# Side chains at the interface of a minibinder and an archaeal NusA-like factor

The target is a NusA-like transcription termination signal-binding factor from a Micrarchaeota archaeon, possibly a single domain of it: MEITEEELKLMNLFESVTGVMPSDMIVMDEGTVFLVDPPILGKAIGKKGNNVQRLKQRMNRNVLVSKNANDPEEFLHGFFNNVEILSFEIREAPGQKVAFLTVPDSQRGIAIGKSGLRIKAAKKFLKKKFGVDLSLRTKRVG

The starting binder is a 92-residue miniprotein: MFTIEDFMSEDDYEKIKELIRLMKNGQKEEVKEAAKKYTGGNIYALYGLKYLVEQVLEHIDVFFSEEEKEEARKILEELKEILKELEEEAEQ

The two are predicted to dock like this:
Amino acid sequence: MEITEEELKLMNLFESVTGVMPSDMIVMDEGTVFLVDPPILGKAIGKKGNNVQRLKQRMNRNVLVSKNANDPEEFLHGFFNNVEILSFEIREAPGQKVAFLTVPDSQRGIAIGKSGLRIKAAKKFLKKKFGVDLSLRTKRVG
Amino acid sequence: MFTIEDFMSEDDYEKIKELIRLMKNGQKEEVKEAAKKYTGGNIYALYGLKYLVEQVLEHIDVFFSEEEKEEARKILEELKEILKELEEEAEQ
């Protein structure tokens, strides 16, 4: 387990802005995503999201702050709390375990997020935390 | 055993197949035109289309035979670059 000097600086910046430490983070070209344990998530986000906005300004990039969890389904529900989740299932084949998350077709873009930041971060965290690949599916509702 | 239907709808797969066909024929401008048609100029729909291409690359064994994979990977990587160009144009 290795934290780069850059990651350490970002974690310290996060603490200086929010007053709490993230439990994990991912830095991507599209932005930075922090995971925070549930008891301190509200403090990390701040009243009306003000801490997230300050983080975006200080880092000059997109920032997402999401709830950490110890279960794949709970994690994805917290991570994709901006869309309706129609179904979740994990399927396994030799050498591969995939979590399938189904959302309404009309909400696919919201789940994917600007420049794909949300879905890419979710895939990376799910793989890192649980060894499971993520596949987003859609279903027409109505 | 995973199938194509596990990863995308029939409608989405038809779009991906058409884009791949155009790429194989060297018809890069027609790829851009088709992508614009499929997305309706909507940037979030474009993110979705890019996501679908990335899914094919990630699960290439499901979509292509062993003999096809190396060529398919090259075509899909080029397709990703074209979609990135469209994203950059839409952000201007």

The site on the target has two parts. One is a stretch of strands bearing Arg91, Ala93, Gln96, Val98, Phe100 and Asp133 to Thr138. The other comprises helical residues Arg108, Gly109, Ile112, Ile119, Lys120 and Lys123, with a loop from Gly113 to Gly116. The binder meets this surface mainly through its N-terminal loop, its third helix and the loop that follows.

All structures and outcomes here are computed predictions, and none has been checked by experiment. Each variant carries one or two swaps in the binder and is compared with the running best, initially the starting design.

## 1. Glutamate 58 to valine

Swapping glutamate 58 to valine gives a variant that ranks worse. On the binder's third helix, Glu58 forms a salt bridge with target Lys123, while lying near the like charge of target Asp133. Valine is short and uncharged and keeps no steady contact. The salt bridge is probably worth more than the repulsion costs, even though binder Asp6 picks up new bonds to target Arg137 in this variant.

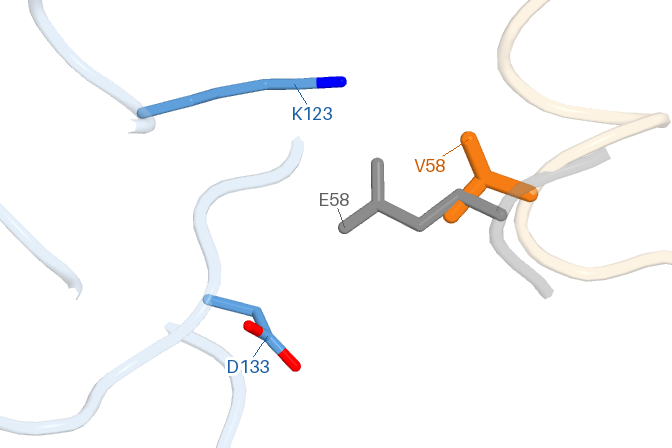
Glutamate 58 to valine beside target Lys123 and Asp133, with the old side chain gray, the new one orange and target residues blue. Dashes in these pictures mark polar contacts in a single prediction; some don't hold up in repeat predictions, and the text doesn't count them.

## 2. Phenylalanine 2 to leucine, glutamate 58 to glutamine

With phenylalanine 2 changed to leucine and glutamate 58 to glutamine, the variant underperforms badly in silico. Phe2, in the binder's N-terminal loop, lies across target Arg91, Ala93, Gln96, Val98 and Phe100. Leucine offers less surface to this patch, and glutamine lacks the charge that pairs with target Lys123. The complex can no longer be modelled with confidence, and either swap could be responsible.

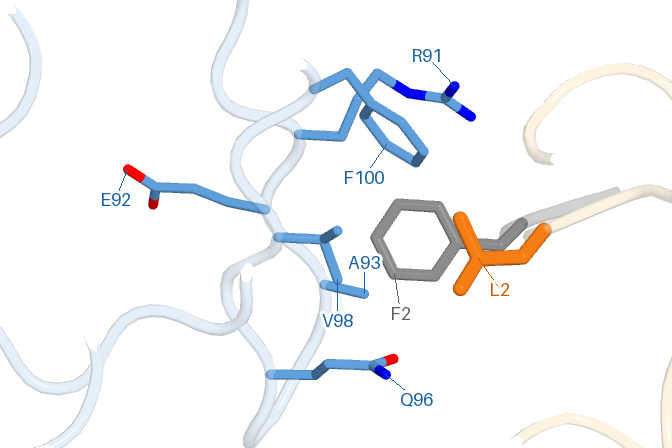
Phenylalanine 2 to leucine among target Arg91, Ala93, Gln96, Val98 and Phe100.

## 3. Phenylalanine 7 to methionine

The swap of phenylalanine 7 to methionine ranks far worse. Binder Phe7 rests against target Phe100 and Ser135, and without it no reliable binding arrangement is predicted. Methionine is also hydrophobic, but it is narrow and flexible, which suggests that this spot calls for a flat, rigid ring.

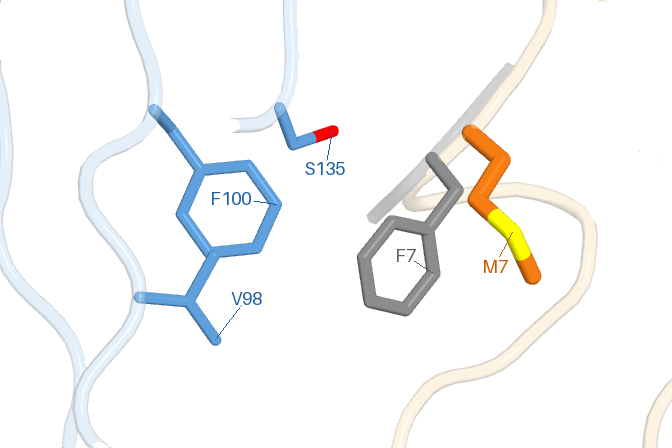
Phenylalanine 7 to methionine near target Val98, Phe100 and Ser135.

## 4. Phenylalanine 2 to leucine, glutamate 58 to arginine

Combining phenylalanine 2 to leucine with glutamate 58 to arginine also ranks far worse. The binder's placement is again uncertain. Arginine could in principle pair with target Asp133, but it would also face the positive charge of target Lys123. Both this variant and variant 2 remove the binder's Phe2 ring from the target's strands, making that a plausible common cause, though it is never tested alone.

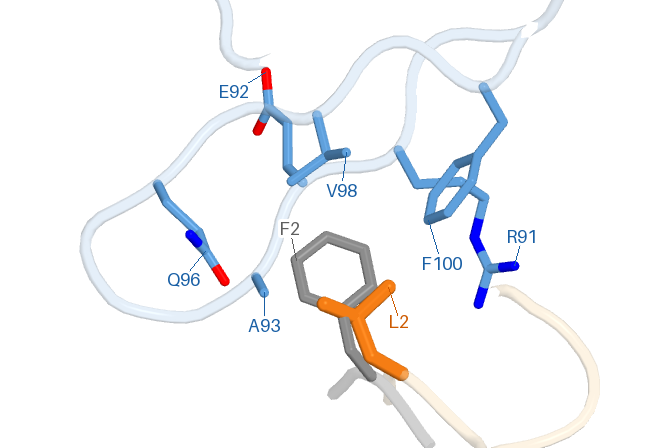
Phenylalanine 2 to leucine, with target Arg91, Glu92, Ala93, Gln96, Val98 and Phe100.

## 5. Aspartate 6 to tyrosine, glycine 48 to isoleucine

A variant carrying aspartate 6 to tyrosine and glycine 48 to isoleucine underperforms by a wide margin in silico. Binder Asp6 forms a salt bridge with target Arg91 and leans on target Phe100, while Gly48, on the third helix, only grazes target Arg108 and Ile112. Tyrosine gives up the charge, and isoleucine adds bulk where there may be little room. No dependable model of the complex emerges to distinguish these explanations.

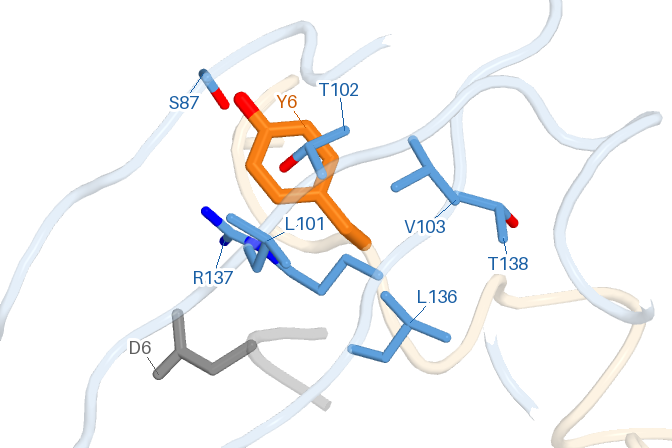
Aspartate 6 to tyrosine, overlaid on the earlier design's pose, near target Ser87, Leu101, Val103, Leu136 and Arg137.

## 6. Tyrosine 44 to phenylalanine, tyrosine 47 to phenylalanine

Changing tyrosine 44 to phenylalanine and tyrosine 47 to phenylalanine leaves the design ranking worse. Each swap removes only a hydroxyl from the binder's third helix. The ring at 44 still covers target Gly109. The ring at 47 keeps target Gly113 and Lys114 but trades Ser115 for Ile112, and binder Glu87 loses its hydrogen bond to target Ser115. One or both hydroxyls may help seat the helix against this polar loop.

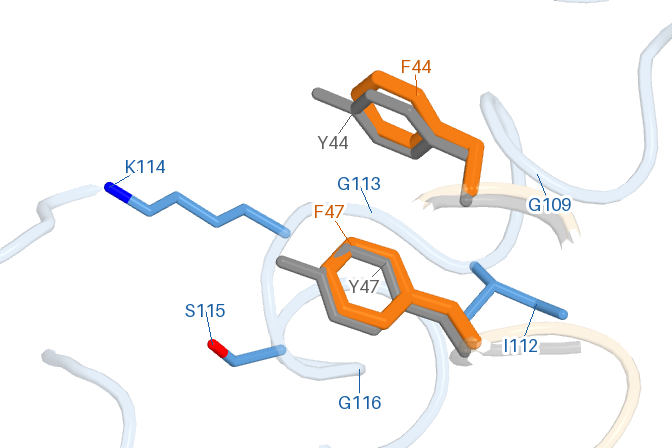
Tyrosines 44 and 47 to phenylalanine beside target Gly109 and Ile112 to Gly116.

## 7. Phenylalanine 2 to arginine, tyrosine 51 to glutamate

The pairing of phenylalanine 2 to arginine with tyrosine 51 to glutamate ranks far worse. Binder Tyr51 nestles against target Ile112, Ile119 and Leu136 and hydrogen-bonds to the backbone of that leucine. Glutamate would bring a charge into these hydrophobic surroundings, while arginine at binder position 2 would approach the like-charged target Arg91. Either could explain why the prediction finds no convincing fit.

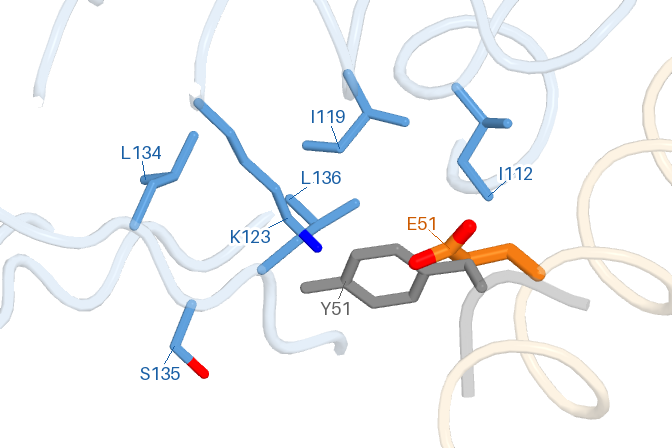
Tyrosine 51 to glutamate among target Ile112, Ile119, Lys123 and Leu136.

## 8. Histidine 59 to leucine

On its own, histidine 59 to leucine underperforms severely in silico. His59, in the loop after the binder's third helix, hydrogen-bonds to target Gln96. Leucine cannot make that bond and merely brushes the same residue. Binder Gln55 also loses its hydrogen bond to target Lys123, although the backbone of binder Asp6 gains one to target Arg137. Leucine seems to give up a polar contact without supplying useful packing in return.

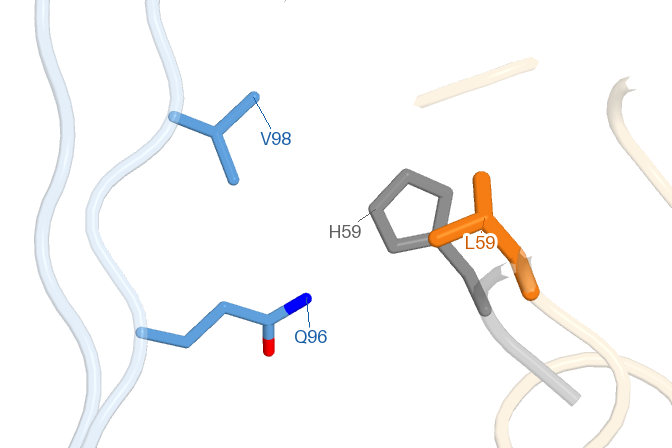
Histidine 59 to leucine next to target Gln96 and Val98.

## 9. Glutamine 55 to tyrosine, glutamate 87 to aspartate

Swapping glutamine 55 to tyrosine and glutamate 87 to aspartate yields a far worse rank. Binder Gln55 hydrogen-bonds to target Lys123 and Ser135, and Glu87, on the fourth helix, reaches target Ser115. Tyrosine may be too bulky for the first role and aspartate too short for the second, but the modelled complex is too uncertain to say. The starting design remains the running best.

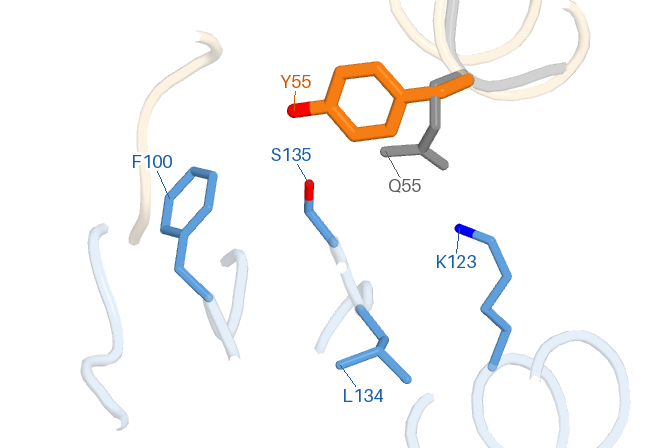
Glutamine 55 to tyrosine, overlaid on the earlier design's pose, near target Phe100, Lys123, Leu134 and Ser135.

## 10. Lysine 50 to arginine

The swap of lysine 50 to arginine outperforms the running best in silico. Lys50, on the binder's third helix, has no steady partner, whereas arginine hydrogen-bonds to the backbone of target Ser115. Binder Tyr44 extends its contact to target Gly113, while binder Glu87 releases Ser115. Arginine keeps the positive charge but has a broader head with more hydrogen-bond donors, which may suit the exposed backbone of a loop. This variant becomes the running best.

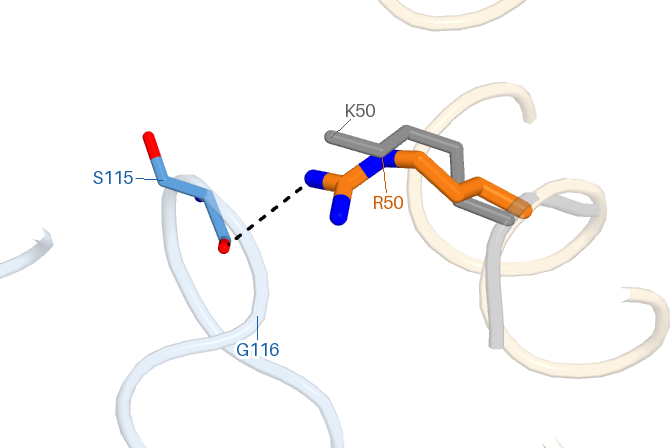
Lysine 50 to arginine beside target Ser115 and Gly116.

## 11. Phenylalanine 7 to leucine

Changing phenylalanine 7 to leucine ranks far worse. Leucine loses the contact with target Phe100 and only skims target Ser135 and Leu136. The effect spreads: binder Phe2 leaves target Arg91 and Ala93, and binder Tyr44 leaves target Gly113. New salt bridges, from binder Asp6 to target Arg137 and binder Glu54 to target Lys120, do not compensate. Taken with the methionine variant, this suggests that the Phe7 ring helps position the binder's whole N-terminal loop.

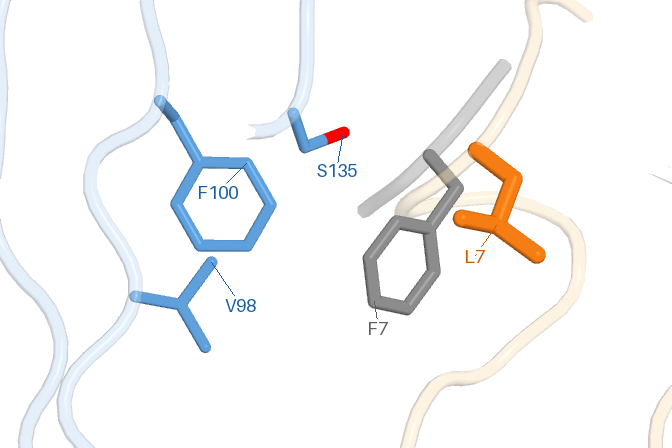
Phenylalanine 7 to leucine near target Val98, Phe100 and Ser135.

## 12. Isoleucine 43 to valine, tyrosine 44 to aspartate

With isoleucine 43 to valine and tyrosine 44 to aspartate, the variant underperforms in silico. Binder position 43 has no steady target contact before or after. Binder Tyr44 lies over target Gly109 and Gly113, where the absence of side chains lets a ring approach the backbone, and aspartate loses both contacts. Binder Tyr47 also parts from target Gly113, and binder Arg50 from target Ser115. Removing the ring probably loosens this edge of the interface.

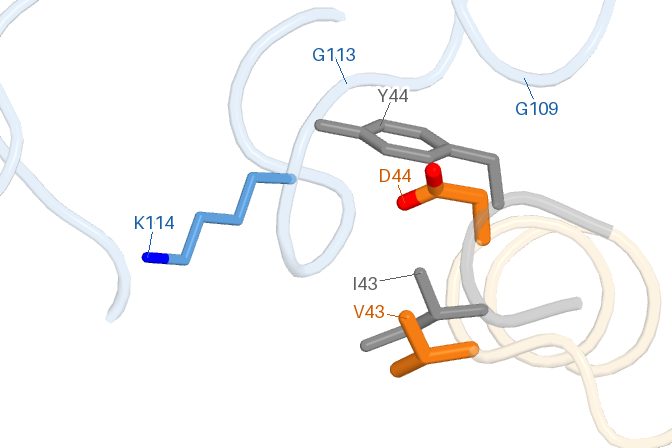
Tyrosine 44 to aspartate and isoleucine 43 to valine, with target Gly109, Gly113 and Lys114.

## 13. Glutamine 55 to glutamate, histidine 59 to phenylalanine

Together, glutamine 55 to glutamate and histidine 59 to phenylalanine rank better. Binder Glu55 turns the hydrogen bond with target Lys123 into a salt bridge, and it keeps the bond to target Ser135 while fitting closely against that residue. Binder His59 makes only glancing contact with target Gln96 in the running best, but phenylalanine spreads across target Gln96, Val98 and Asp133. A flat ring may cover this surface as leucine could not. The gain cannot be divided between the swaps, and both join Arg50 in the new running best.

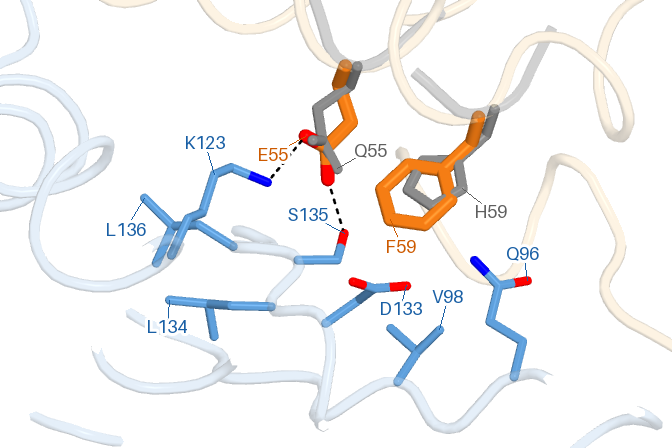
Glutamine 55 to glutamate and histidine 59 to phenylalanine, with target Gln96, Val98, Lys123, Asp133 and Ser135.

## 14. Isoleucine 43 to valine

Alone, isoleucine 43 to valine ranks about level with the running best, and it is not carried forward. Neither side chain makes steady contact with the target. This points to the aspartate at binder position 44 as the likely problem in variant 12, although the background has since changed.

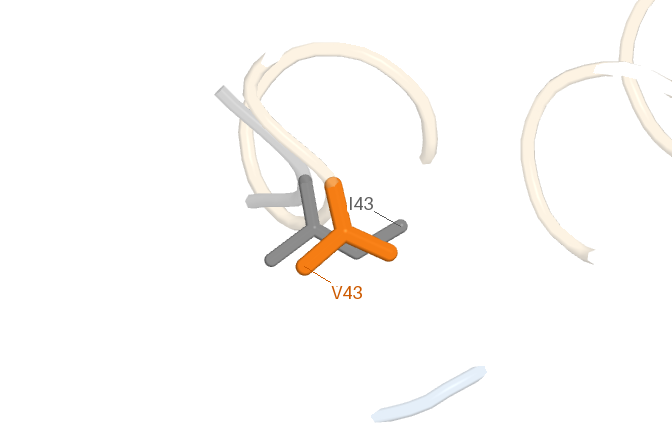
Isoleucine 43 to valine, with no target residue close enough to be drawn.

## 15. Aspartate 11 to glutamate, isoleucine 60 to proline

The variant with aspartate 11 to glutamate and isoleucine 60 to proline underperforms heavily in silico. On the binder's first helix, Glu11 reaches target Arg140 to form a salt bridge that the shorter aspartate lacks. Binder position 60 has no steady target contact with either residue, so the contacts do not explain the drop. Proline restricts the backbone and might distort the binder loop carrying Phe59.

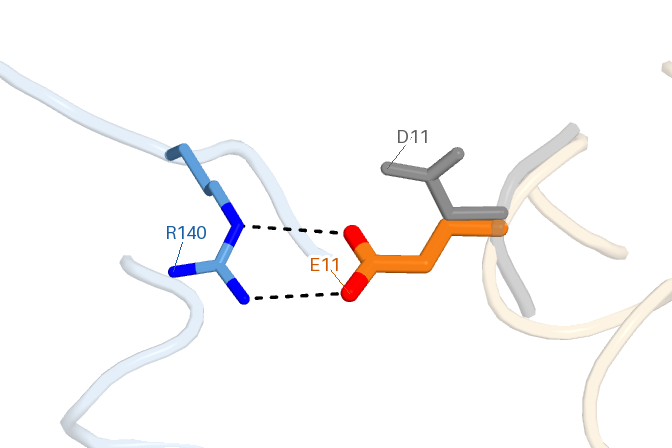
Aspartate 11 to glutamate beside target Arg140.

## 16. Isoleucine 16 to valine

Swapping isoleucine 16 to valine leaves the ranking essentially unchanged. This position on the binder's first helix has no steady contact with the target in either form, and the loss of one methyl group appears to be tolerated. The running best keeps isoleucine.

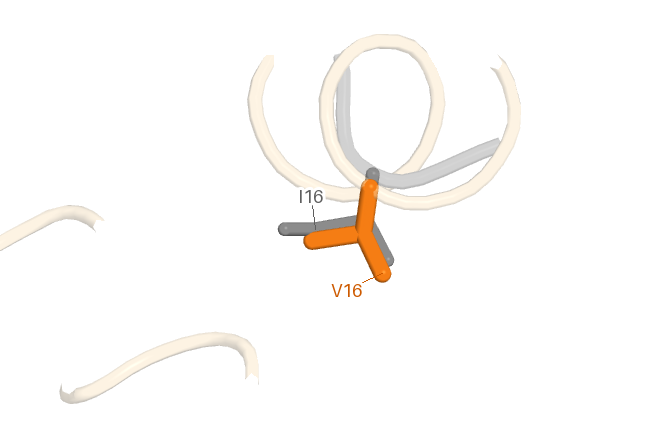
Isoleucine 16 to valine, with no target residue near enough to be shown.

## 17. Glutamate 55 to leucine, phenylalanine 59 to isoleucine

Changing glutamate 55 to leucine and phenylalanine 59 to isoleucine ranks far worse. Leucine can neither pair with target Lys123 nor hydrogen-bond to target Ser135, and isoleucine lacks the ring that covers target Gln96, Val98 and Asp133. No trustworthy placement of the binder is found. The result agrees with the poor showing of leucine at binder position 59, but either swap may contribute.

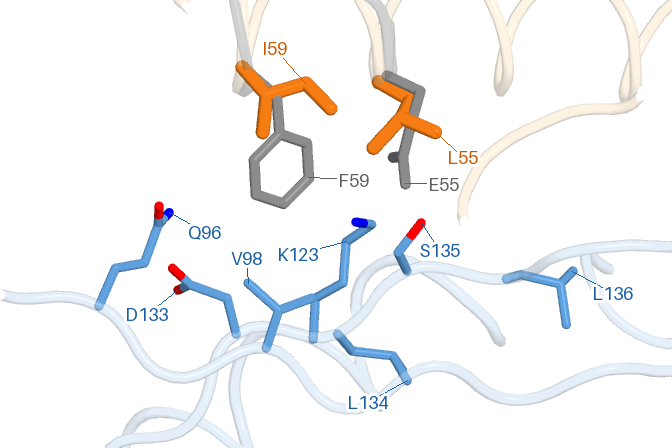
Glutamate 55 to leucine and phenylalanine 59 to isoleucine, overlaid on the earlier design's pose, with target Gln96, Val98, Lys123, Asp133 and Ser135.

## The final design

The best design overall is variant 13: MFTIEDFMSEDDYEKIKELIRLMKNGQKEEVKEAAKKYTGGNIYALYGLRYLVEEVLEFIDVFFSEEEKEEARKILEELKEILKELEEEAEQ

It carries lysine 50 to arginine, glutamine 55 to glutamate and histidine 59 to phenylalanine. It ranks far better than the start, and its interface is predicted with confidence. In this model, binder Arg50 no longer bonds to target Ser115 and sits near the like charge of target Lys120, so the reason for its benefit remains uncertain.

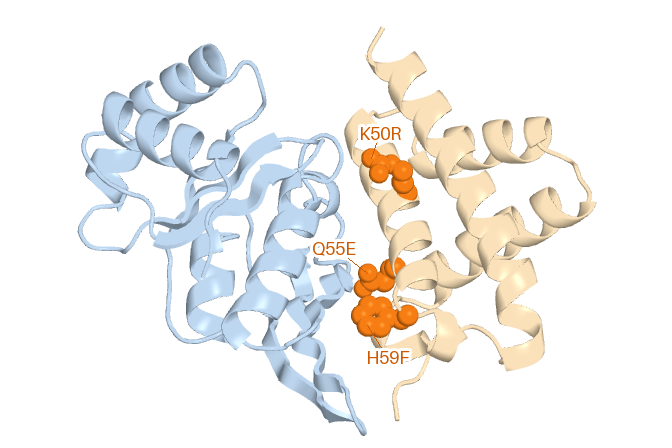
The final complex, with the target pale blue, the binder pale orange and the side chains that differ from the start as orange spheres.

## What this target wants from a binder

The predictions favor aromatic rings at binder positions 2, 7 and 59, lying on the target's strands around Gln96, Val98 and Phe100. The evidence is clearest for Phe7, where neither methionine nor leucine substitutes. The favored design also keeps Tyr51 against the target's Ile112, Ile119 and Leu136, and Tyr44 and Tyr47 along target Gly109 and the nearby loop. Positions 2 and 51 are tested only in paired swaps, so their case is less direct.

Around the rings, the predictions favor acidic side chains facing the target's basic ones: binder Glu55 and Glu58 toward target Lys123, and binder Asp6 toward target Arg91. Binder Asp12 likewise pairs with target Arg108, though it is never varied. Arginine is preferred to lysine at binder position 50, while trimming isoleucine to valine at 43 or 16 makes little difference.

The computed results argue against replacing the rings with aliphatic or charged side chains, or removing the acids beside target Lys123. They also suggest caution with bulk at binder position 48 and proline at 60. An extra salt bridge is not expected to strengthen binding reliably, since several variants gain one and still rank worse.